# Antibody swaps against an ACT domain-containing protein

The target is an ACT domain-containing protein from Aliidongia: MSTDTVRLDADRVALLEQAQLEQTQTVTACFAVRAAADPGSLPRILELFAKRGLVPSSVQARLTGGAESALSVDLQVGGMEPALVEVVAESLRQIWVVERVLTAEVLPARVA

The starting antibody Fv, numbered sequentially along each chain, is: VH: EVQLQQSGPVLVKPGASVKISCKASGYTFTGYNMHWVRQSNGKSLEWIGRIDPELDKASYKHNFKDKASLTVDKSSSTAYMELHSLTSEDSAVYYCARGPLKYWGQGTTLTVSS VL: QAVVTQESALTTSPGETVTLTCRSSTGAVKHGYEFNWVQEKPDHLFTGLIAGTSNRSPGVPARFSGSLIGDKAALTITGAQTEDEAIYFCALGPHSRPVFGGGTKLTVL

The predicted pose of the binder on its target:
Amino acid sequence: MSTDTVRLDADRVALLEQAQLEQTQTVTACFAVRAAADPGSLPRILELFAKRGLVPSSVQARLTGGAESALSVDLQVGGMEPALVEVVAESLRQIWVVERVLTAEVLPARVA
Amino acid sequence: EVQLQQSGPVLVKPGASVKISCKASGYTFTGYNMHWVRQSNGKSLEWIGRIDPELDKASYKHNFKDKASLTVDKSSSTAYMELHSLTSEDSAVYYCARGPLKYWGQGTTLTVSS
Amino acid sequence: QAVVTQESALTTSPGETVTLTCRSSTGAVKHGYEFNWVQEKPDHLFTGLIAGTSNRSPGVPARFSGSLIGDKAALTITGAQTEDEAIYFCALGPHSRPVFGGGTKLTVL
């Protein structure tokens, strides 16, 4: 038994609060990527998520633009640490065919 | 229409620094990377680096990391390249180009002469 | 260190189809390689033609097309015109650091 014998209601509440705090450190990240309309663009973008063991909750890709056609890729990834969001965004920007990356974060509701 | 207007020709002595400007118009400046490329007499094109004007974050080819510094001024839609510690081997025509190299500036001739 | 190789010169005639090629010393050019085709006309007038494999820039005539042929990037001019006489550079690069080829001088007689 532990050295702290304060009874189990207080210990259990503290443990539950700690578990909830650990869960509040993630976000749903949205990545809006514009890339050249090239057959290799989408696979290269997705490979970055696969390399990090990230499974997007949604991926939408569309050819866009009139005179300057481009590939627009919108990804959502749940359960991301906020610091990782910027790391992934910077990695996407290193891809030669990627012209622009915008990010947004959606905070999940916390279970109170 | 997309236009990239570069600063005029520059003549400097070895060891000097120079700053070349590239004023962009006809598109959202922060929406595209700006690349810098040079062409020396008797050589092919060399990619120097690029800058993300939204983040003010640059990447360089390894042999240019200590030679070039890329910056932007968002308020004037202008990209800059500063070249340091110039030698005669840096004499070239320098170009800005909007990613992925679709639109090019008219070039800036740099002459480094003792 | 990659070396990008292009034909040094090609000659064609108006109305003919000509294909310029671009290869990397580090292996076959594939989808997912970042490459561009750029045209240089007299007085250092540079214009981007193709971004990536086949994405033609706005205002570039439809006779210019980009593709992969075997292990190489290719620029094809279908029905060459006299104003197409120029130097054509390709840039190949894994990821974000392209290397330019030496350029192909195209003569249209």

Every structure and binding outcome here is a prediction from a modeled interface, not a measurement.

## The target's Trp96 and its surroundings

Does a candidate with heavy His35 to Ser and light Gly52 to Asp bind more tightly than the starting sequence?

No, predicted binding is weaker. In the parent sequence, heavy His35 in CDR1 rests against target Trp96, and light Gly52 in CDR2 grazes target Asp38. The candidate has no reliable pose. Serine may give the tryptophan too little support, or aspartate may repel the target's acid.

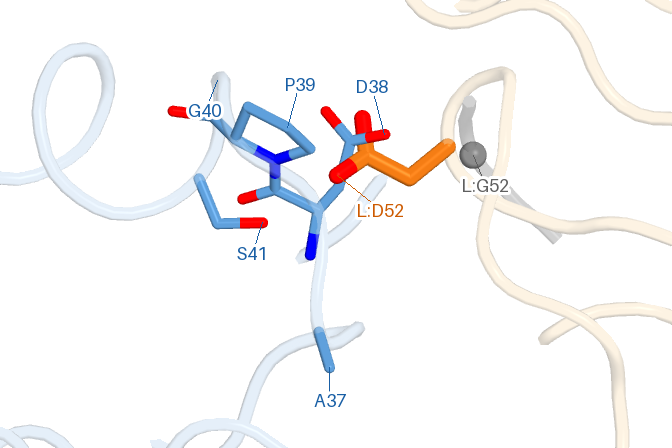
Light Gly52 to Asp is overlaid on the parent pose near target Asp38, Pro39 and Ser41, with the old side chain gray, the new one orange and target residues blue. Only one of the repeated predictions is pictured each time, with dashes for its possible hydrogen bonds; only those that persist from model to model count as bonds in the text.

Is a candidate with light Pro58 to Asn and light Ser96 to Arg a poorer binder than the parent sequence?

No, it is predicted to be equivalent. Light Asn58 in CDR2 keeps proline's contact with target Glu68 and adds a hydrogen bond to the backbone of target Ala67. Light Arg96 in CDR3 lies against target Gln94, as serine does, without finding an acidic partner. The parent sequence stays.

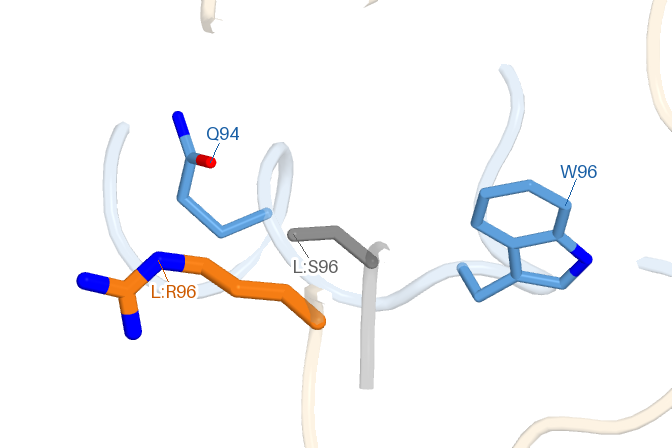
Light Ser96 to Arg is shown with target Gln94 and Trp96.

Does swapping heavy His35 to Leu and heavy Leu55 to Phe help or hurt?

It hurts predicted binding. The original histidine touches target Trp96, and the original leucine, in CDR2, meets helical target Arg93. No convincing complex emerges. Both replacements for heavy His35 accompany a loss, suggesting that its flat, polar ring suits the site, though neither is tested alone.

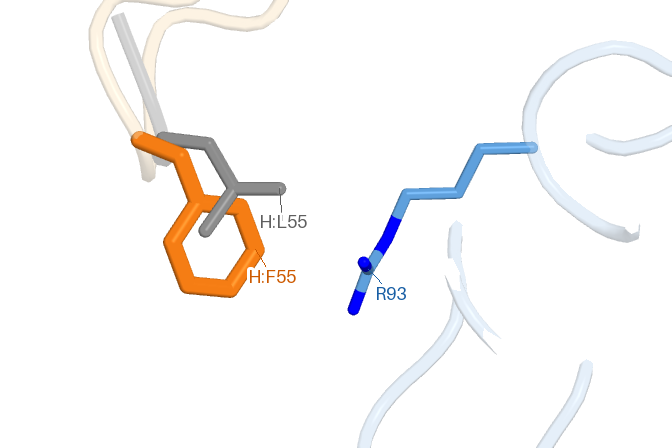
Heavy Leu55 to Phe is overlaid on the parent pose beside target Arg93.

Is a colleague right to expect that light Pro98 to Tyr weakens binding?

Yes, the prediction agrees. Light Pro98 in CDR3 sits against target Trp96, and this swap alone leaves the pose uncertain. Proline offers a compact nonpolar surface and restrains the backbone, so tyrosine may crowd the tryptophan or reshape the loop.

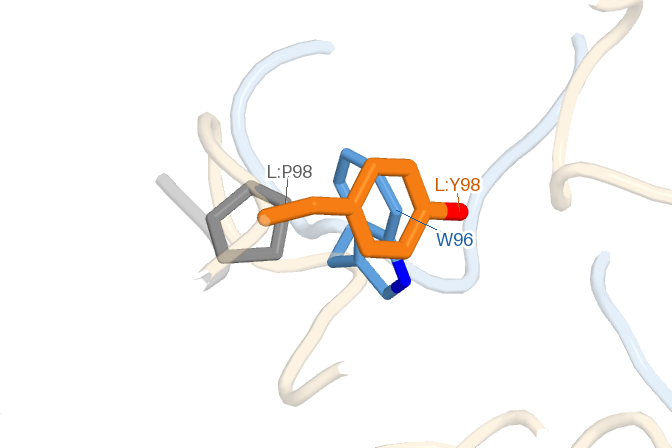
Light Pro98 to Tyr is overlaid on the parent pose beside target Trp96.

Does a candidate with light Gly32 to Asp and light Asn36 to Glu bind more tightly?

No, modeled binding is weaker. Within light CDR1, the Gly32 backbone hydrogen-bonds to target Arg44, while Asn36 hydrogen-bonds to target Trp96. The candidate cannot be placed confidently. One possible cause is the cost of burying glutamate's charge beside the tryptophan.

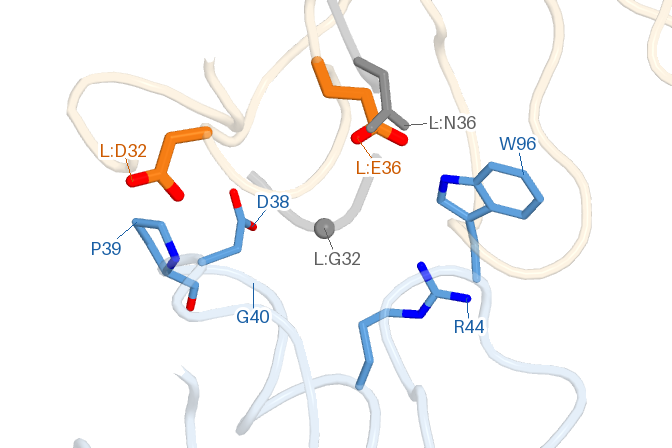
Light Gly32 to Asp and Asn36 to Glu are overlaid on the parent pose near target Asp38, Arg44 and Trp96.

## The target's Arg93 and Glu68

Do heavy Arg50 to Tyr and light Asn55 to Ser make a poorer binder?

Yes, a poorer one is predicted, with no dependable pose. Heavy Arg50 in CDR2 donates a hydrogen bond to the backbone of target Arg93, and light Asn55 in CDR2 touches target Ala37. Tyrosine may not reproduce arginine's flexible reach, while serine offers less surface.

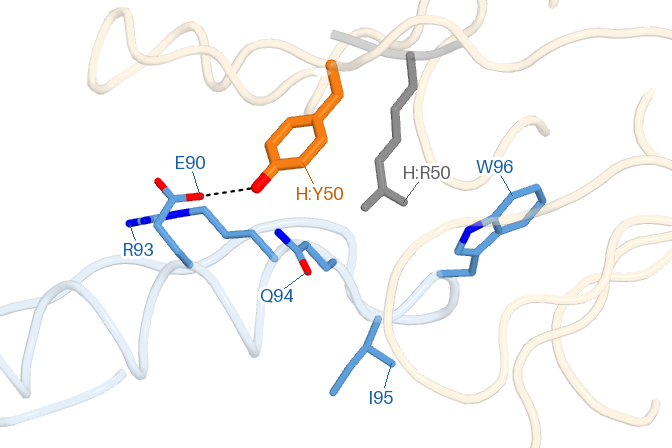
Heavy Arg50 to Tyr is shown with target Glu90, Arg93 and Trp96.

Does swapping heavy Arg98 to Ser and heavy Leu101 to Phe help or hurt?

It hurts in the model, which finds no settled pose. In the parent's heavy CDR3, Arg98 forms a salt bridge with target Glu68 and Leu101 nestles against target Trp96. Serine cannot supply that charge, and phenylalanine may be too bulky. Either could explain the loss.

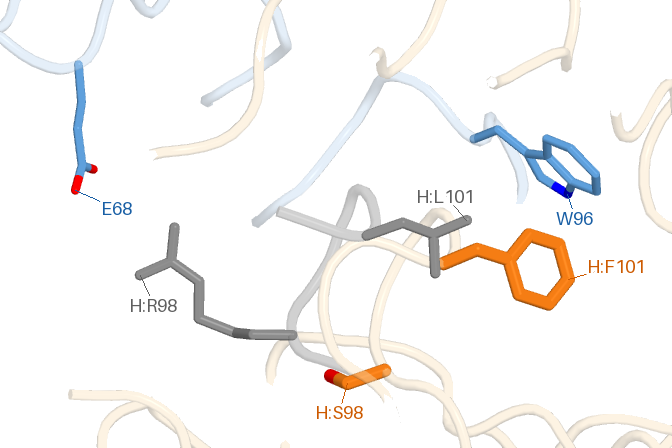
Heavy Arg98 to Ser and Leu101 to Phe are shown with target Glu68 and Trp96.

Is it true, as a colleague suspects, that heavy Asp52 to Glu weakens binding?

No, predicted binding is stronger, and this candidate becomes the parent sequence. Aspartate at this CDR2 position forms a salt bridge with target Arg93. The longer glutamate instead lies against that arginine and approaches the like charge of target Glu90. These contacts do not explain the gain.

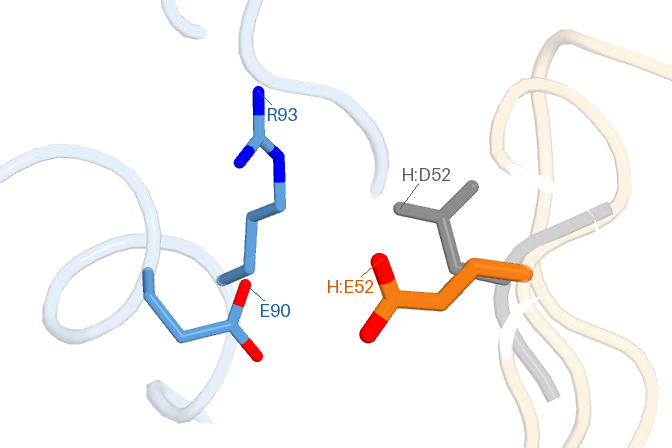
Heavy Asp52 to Glu is shown with target Glu90 and Arg93.

## The light-chain loops and heavy CDR3

Does a candidate with light Asn55 to Val and light Ser96 to His bind more tightly than the parent sequence?

No, predicted binding is far weaker, and the pose is unreliable. In this parent, light Asn55 hydrogen-bonds to the backbone of target Ala37, and light Ser96 pairs backbone to backbone with target Gln94. Valine's side chain cannot hydrogen-bond, and histidine might disturb the backbone pairing.

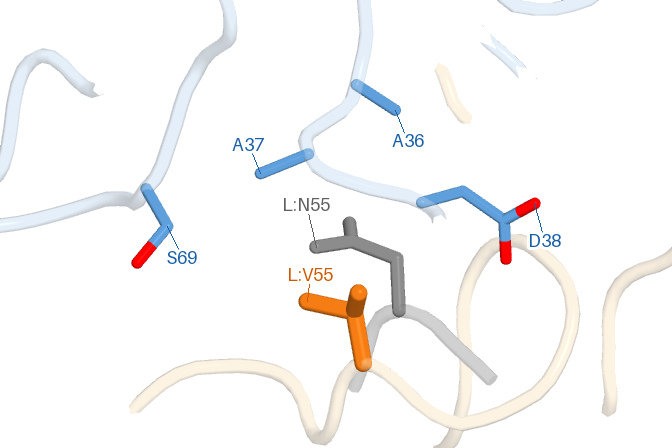
Light Asn55 to Val is shown with target Ala36, Ala37, Asp38 and Ser69.

Do heavy Gly99 to Leu and light Ser96 to Asn make a poorer binder?

Yes, a much poorer one in the model, with no trustworthy pose. Heavy Gly99 in CDR3 only brushes target Glu99, while light Ser96 holds target Gln94. Leucine may be ill suited to these polar surroundings, but the asparagine could equally be responsible.

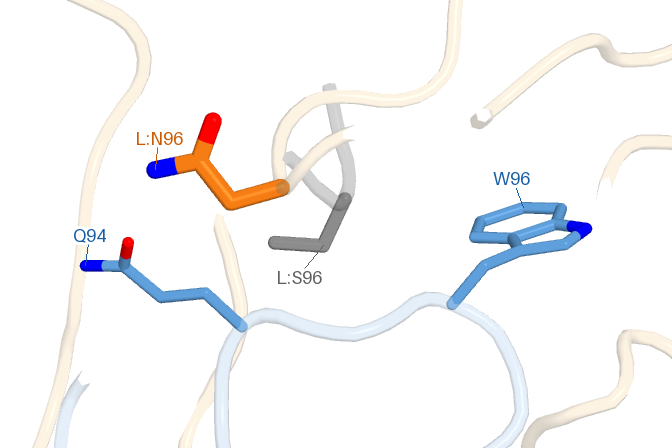
Light Ser96 to Asn is shown with target Gln94 and Trp96.

Does swapping light Gly32 to Arg and light Asn55 to Tyr help or hurt?

It helps predicted binding, and both swaps enter the parent sequence. Light Arg32 keeps glycine's backbone hydrogen bond to target Arg44 and adds a salt bridge with target Glu47, which the earlier aspartate could not offer. Light Tyr55 trades asparagine's bond to target Ala37 for bonds to target Asp38 and Ser69, spreading its ring along the loop from Ala36 to Asp38.

Either swap could drive the gain. It comes even though light Glu34 loses its salt bridge with target Arg44 and light Asn36 its bond to target Trp96.

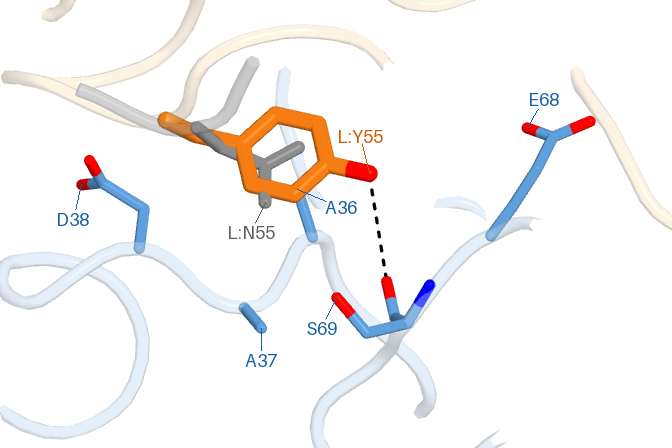
Light Asn55 to Tyr is shown with target Ala36, Ala37, Asp38 and Ser69.

Is a colleague right to expect that light Gly52 to Ser weakens binding?

Yes, and the predicted loss is large. Light Gly52 skims target Asp38, Arg44 and Val97, yet even serine leaves no credible pose. Together with the earlier aspartate, this suggests that the site lacks room for a side chain or needs glycine's backbone freedom.

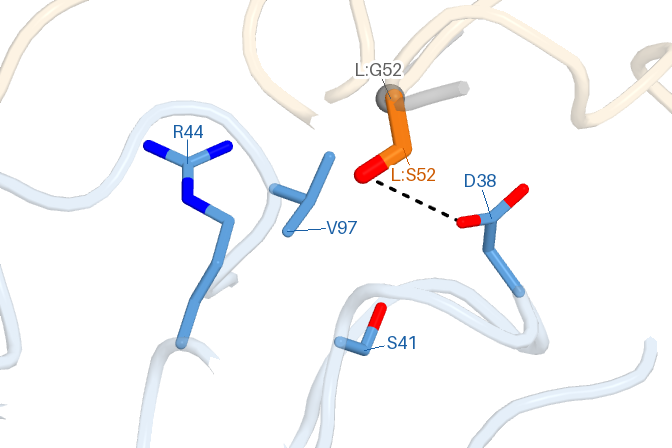
Light Gly52 to Ser is shown with target Asp38, Ser41, Arg44 and Val97.

## The target's strands and the flanking contacts

Does a candidate with heavy Tyr32 to Phe and light His95 to Ser bind more tightly?

Yes, tighter binding is predicted, and it becomes the parent sequence. Heavy Tyr32 in CDR1 leans on target Glu99, while phenylalanine also reaches target Arg34 and Glu68. In light CDR3, His95 hardly meets target Gln94, whereas serine bonds to its backbone and touches target Trp96. The smaller side chains may allow closer seating, though their contributions cannot be separated.

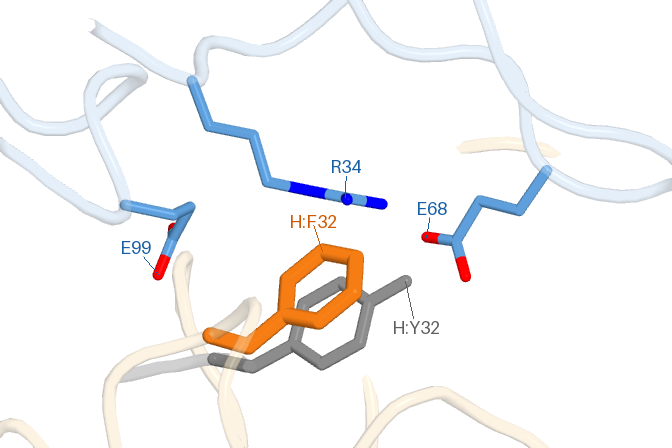
Heavy Tyr32 to Phe is shown with target Arg34, Glu68 and Glu99.

Do heavy Gly31 to Asp and heavy Gly99 to His make a poorer binder?

No, a better one is predicted, and both swaps join the parent sequence. In CDR1, heavy Asp31 replaces glycine's backbone hydrogen bond to target Arg34 with salt bridges to target Arg34 and Arg100, both on strands. Heavy His99 goes beyond glycine's faint contact, lying against target Trp96 and Glu99 and hydrogen-bonding to the backbones of target Trp96 and Val98.

That position therefore has room for a side chain, and polarity may distinguish histidine from the earlier leucine. Light Glu34 also regains its bridge to target Arg44. Neither swap is tested alone.

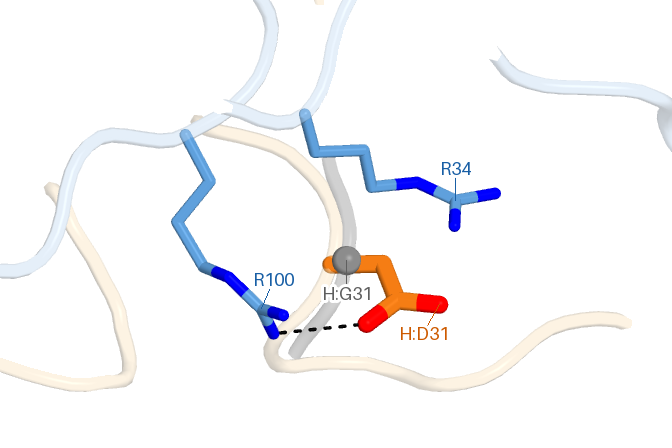
Heavy Gly31 to Asp is shown with target Arg34 and Arg100.

Does swapping heavy Leu55 to Asp and light His31 to Thr help or hurt?

It hurts predicted binding. Heavy Leu55 lightly touches target Arg93, Val101 and Leu102, while aspartate only grazes the arginine. Light position 31 in CDR1 makes no lasting contact with either side chain. Lost nonpolar contact may matter, but such small changes explain little.

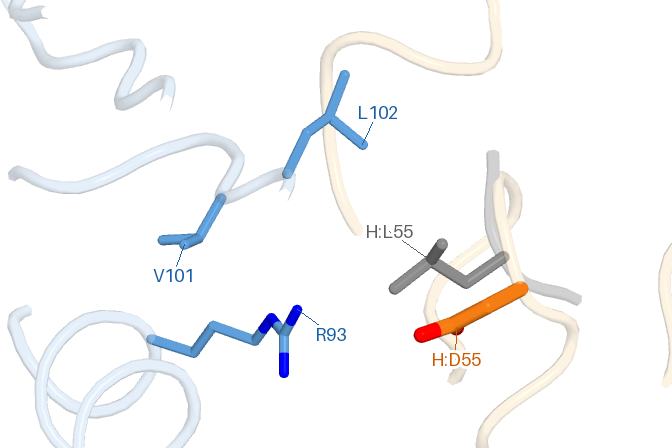
Heavy Leu55 to Asp is shown with target Arg93, Val101 and Leu102.

Is it true, as a colleague suspects, that heavy Asn33 to Met and light Glu34 to Gly weaken binding?

No, predicted binding is comparable, and the parent sequence stays. In heavy CDR1, Asn33 just brushes target Glu99, whereas methionine lies against target Arg93. In light CDR1, glycine gives up glutamate's salt bridge with target Arg44 and its close hold on target Ile95 and Trp96. Light Tyr33 gains contacts from target Gln94 to Trp96, which may help compensate.

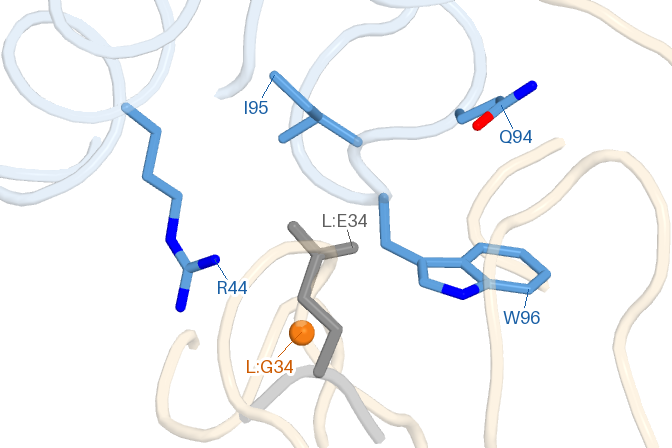
Light Glu34 to Gly is shown with target Arg44, Gln94, Ile95 and Trp96.

## What the target wants from a binder

The best design carries heavy Asp31, Phe32, Glu52 and His99 with light Arg32, Tyr55 and Ser95. It has a confidently modeled interface and is predicted to bind far better than the start.

Its sequence is: VH: EVQLQQSGPVLVKPGASVKISCKASGYTFTDFNMHWVRQSNGKSLEWIGRIEPELDKASYKHNFKDKASLTVDKSSSTAYMELHSLTSEDSAVYYCARHPLKYWGQGTTLTVSS VL: QAVVTQESALTTSPGETVTLTCRSSTGAVKHRYEFNWVQEKPDHLFTGLIAGTSYRSPGVPARFSGSLIGDKAALTITGAQTEDEAIYFCALGPSSRPVFGGGTKLTVL

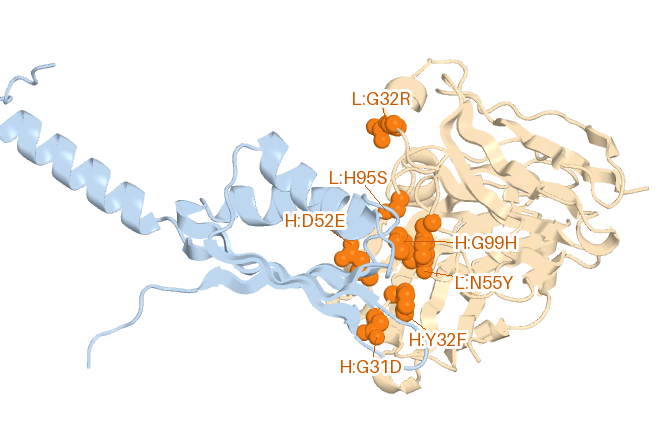
The final complex shows the target in pale blue, the binder in pale orange and the changed side chains as orange spheres.

The predictions favor a close fit around target Trp96, supplied by heavy His35, His99, Pro100 and Leu101 and light Asn36, Ser95 and Pro98. Polar side chains suit the nearby target backbone, where heavy Arg50, heavy His99 and light Ser95 make hydrogen bonds. Aromatic rings suit heavy position 32, against target Glu99, and light position 55, along the target's Ala36 to Asp38 loop.

Around this core, the models favor complementary charges. Heavy Asp31 pairs with target Arg34 and Arg100, heavy Lys57 with target Glu86 and Glu90, and heavy Arg98 with target Glu68. Heavy Glu52 does bridge to target Arg93 in the final model. Light Glu34's bridge to target Arg44 appears replaceable, and light Arg32's bridge to target Glu47 does not persist.

The clearest swaps to avoid are a side chain at light Gly52 and a bulky ring at light Pro98. Paired swaps also argue, less firmly, against replacing heavy His35, Arg50, Leu55, Arg98 or Leu101, or placing an acid at light Asn36.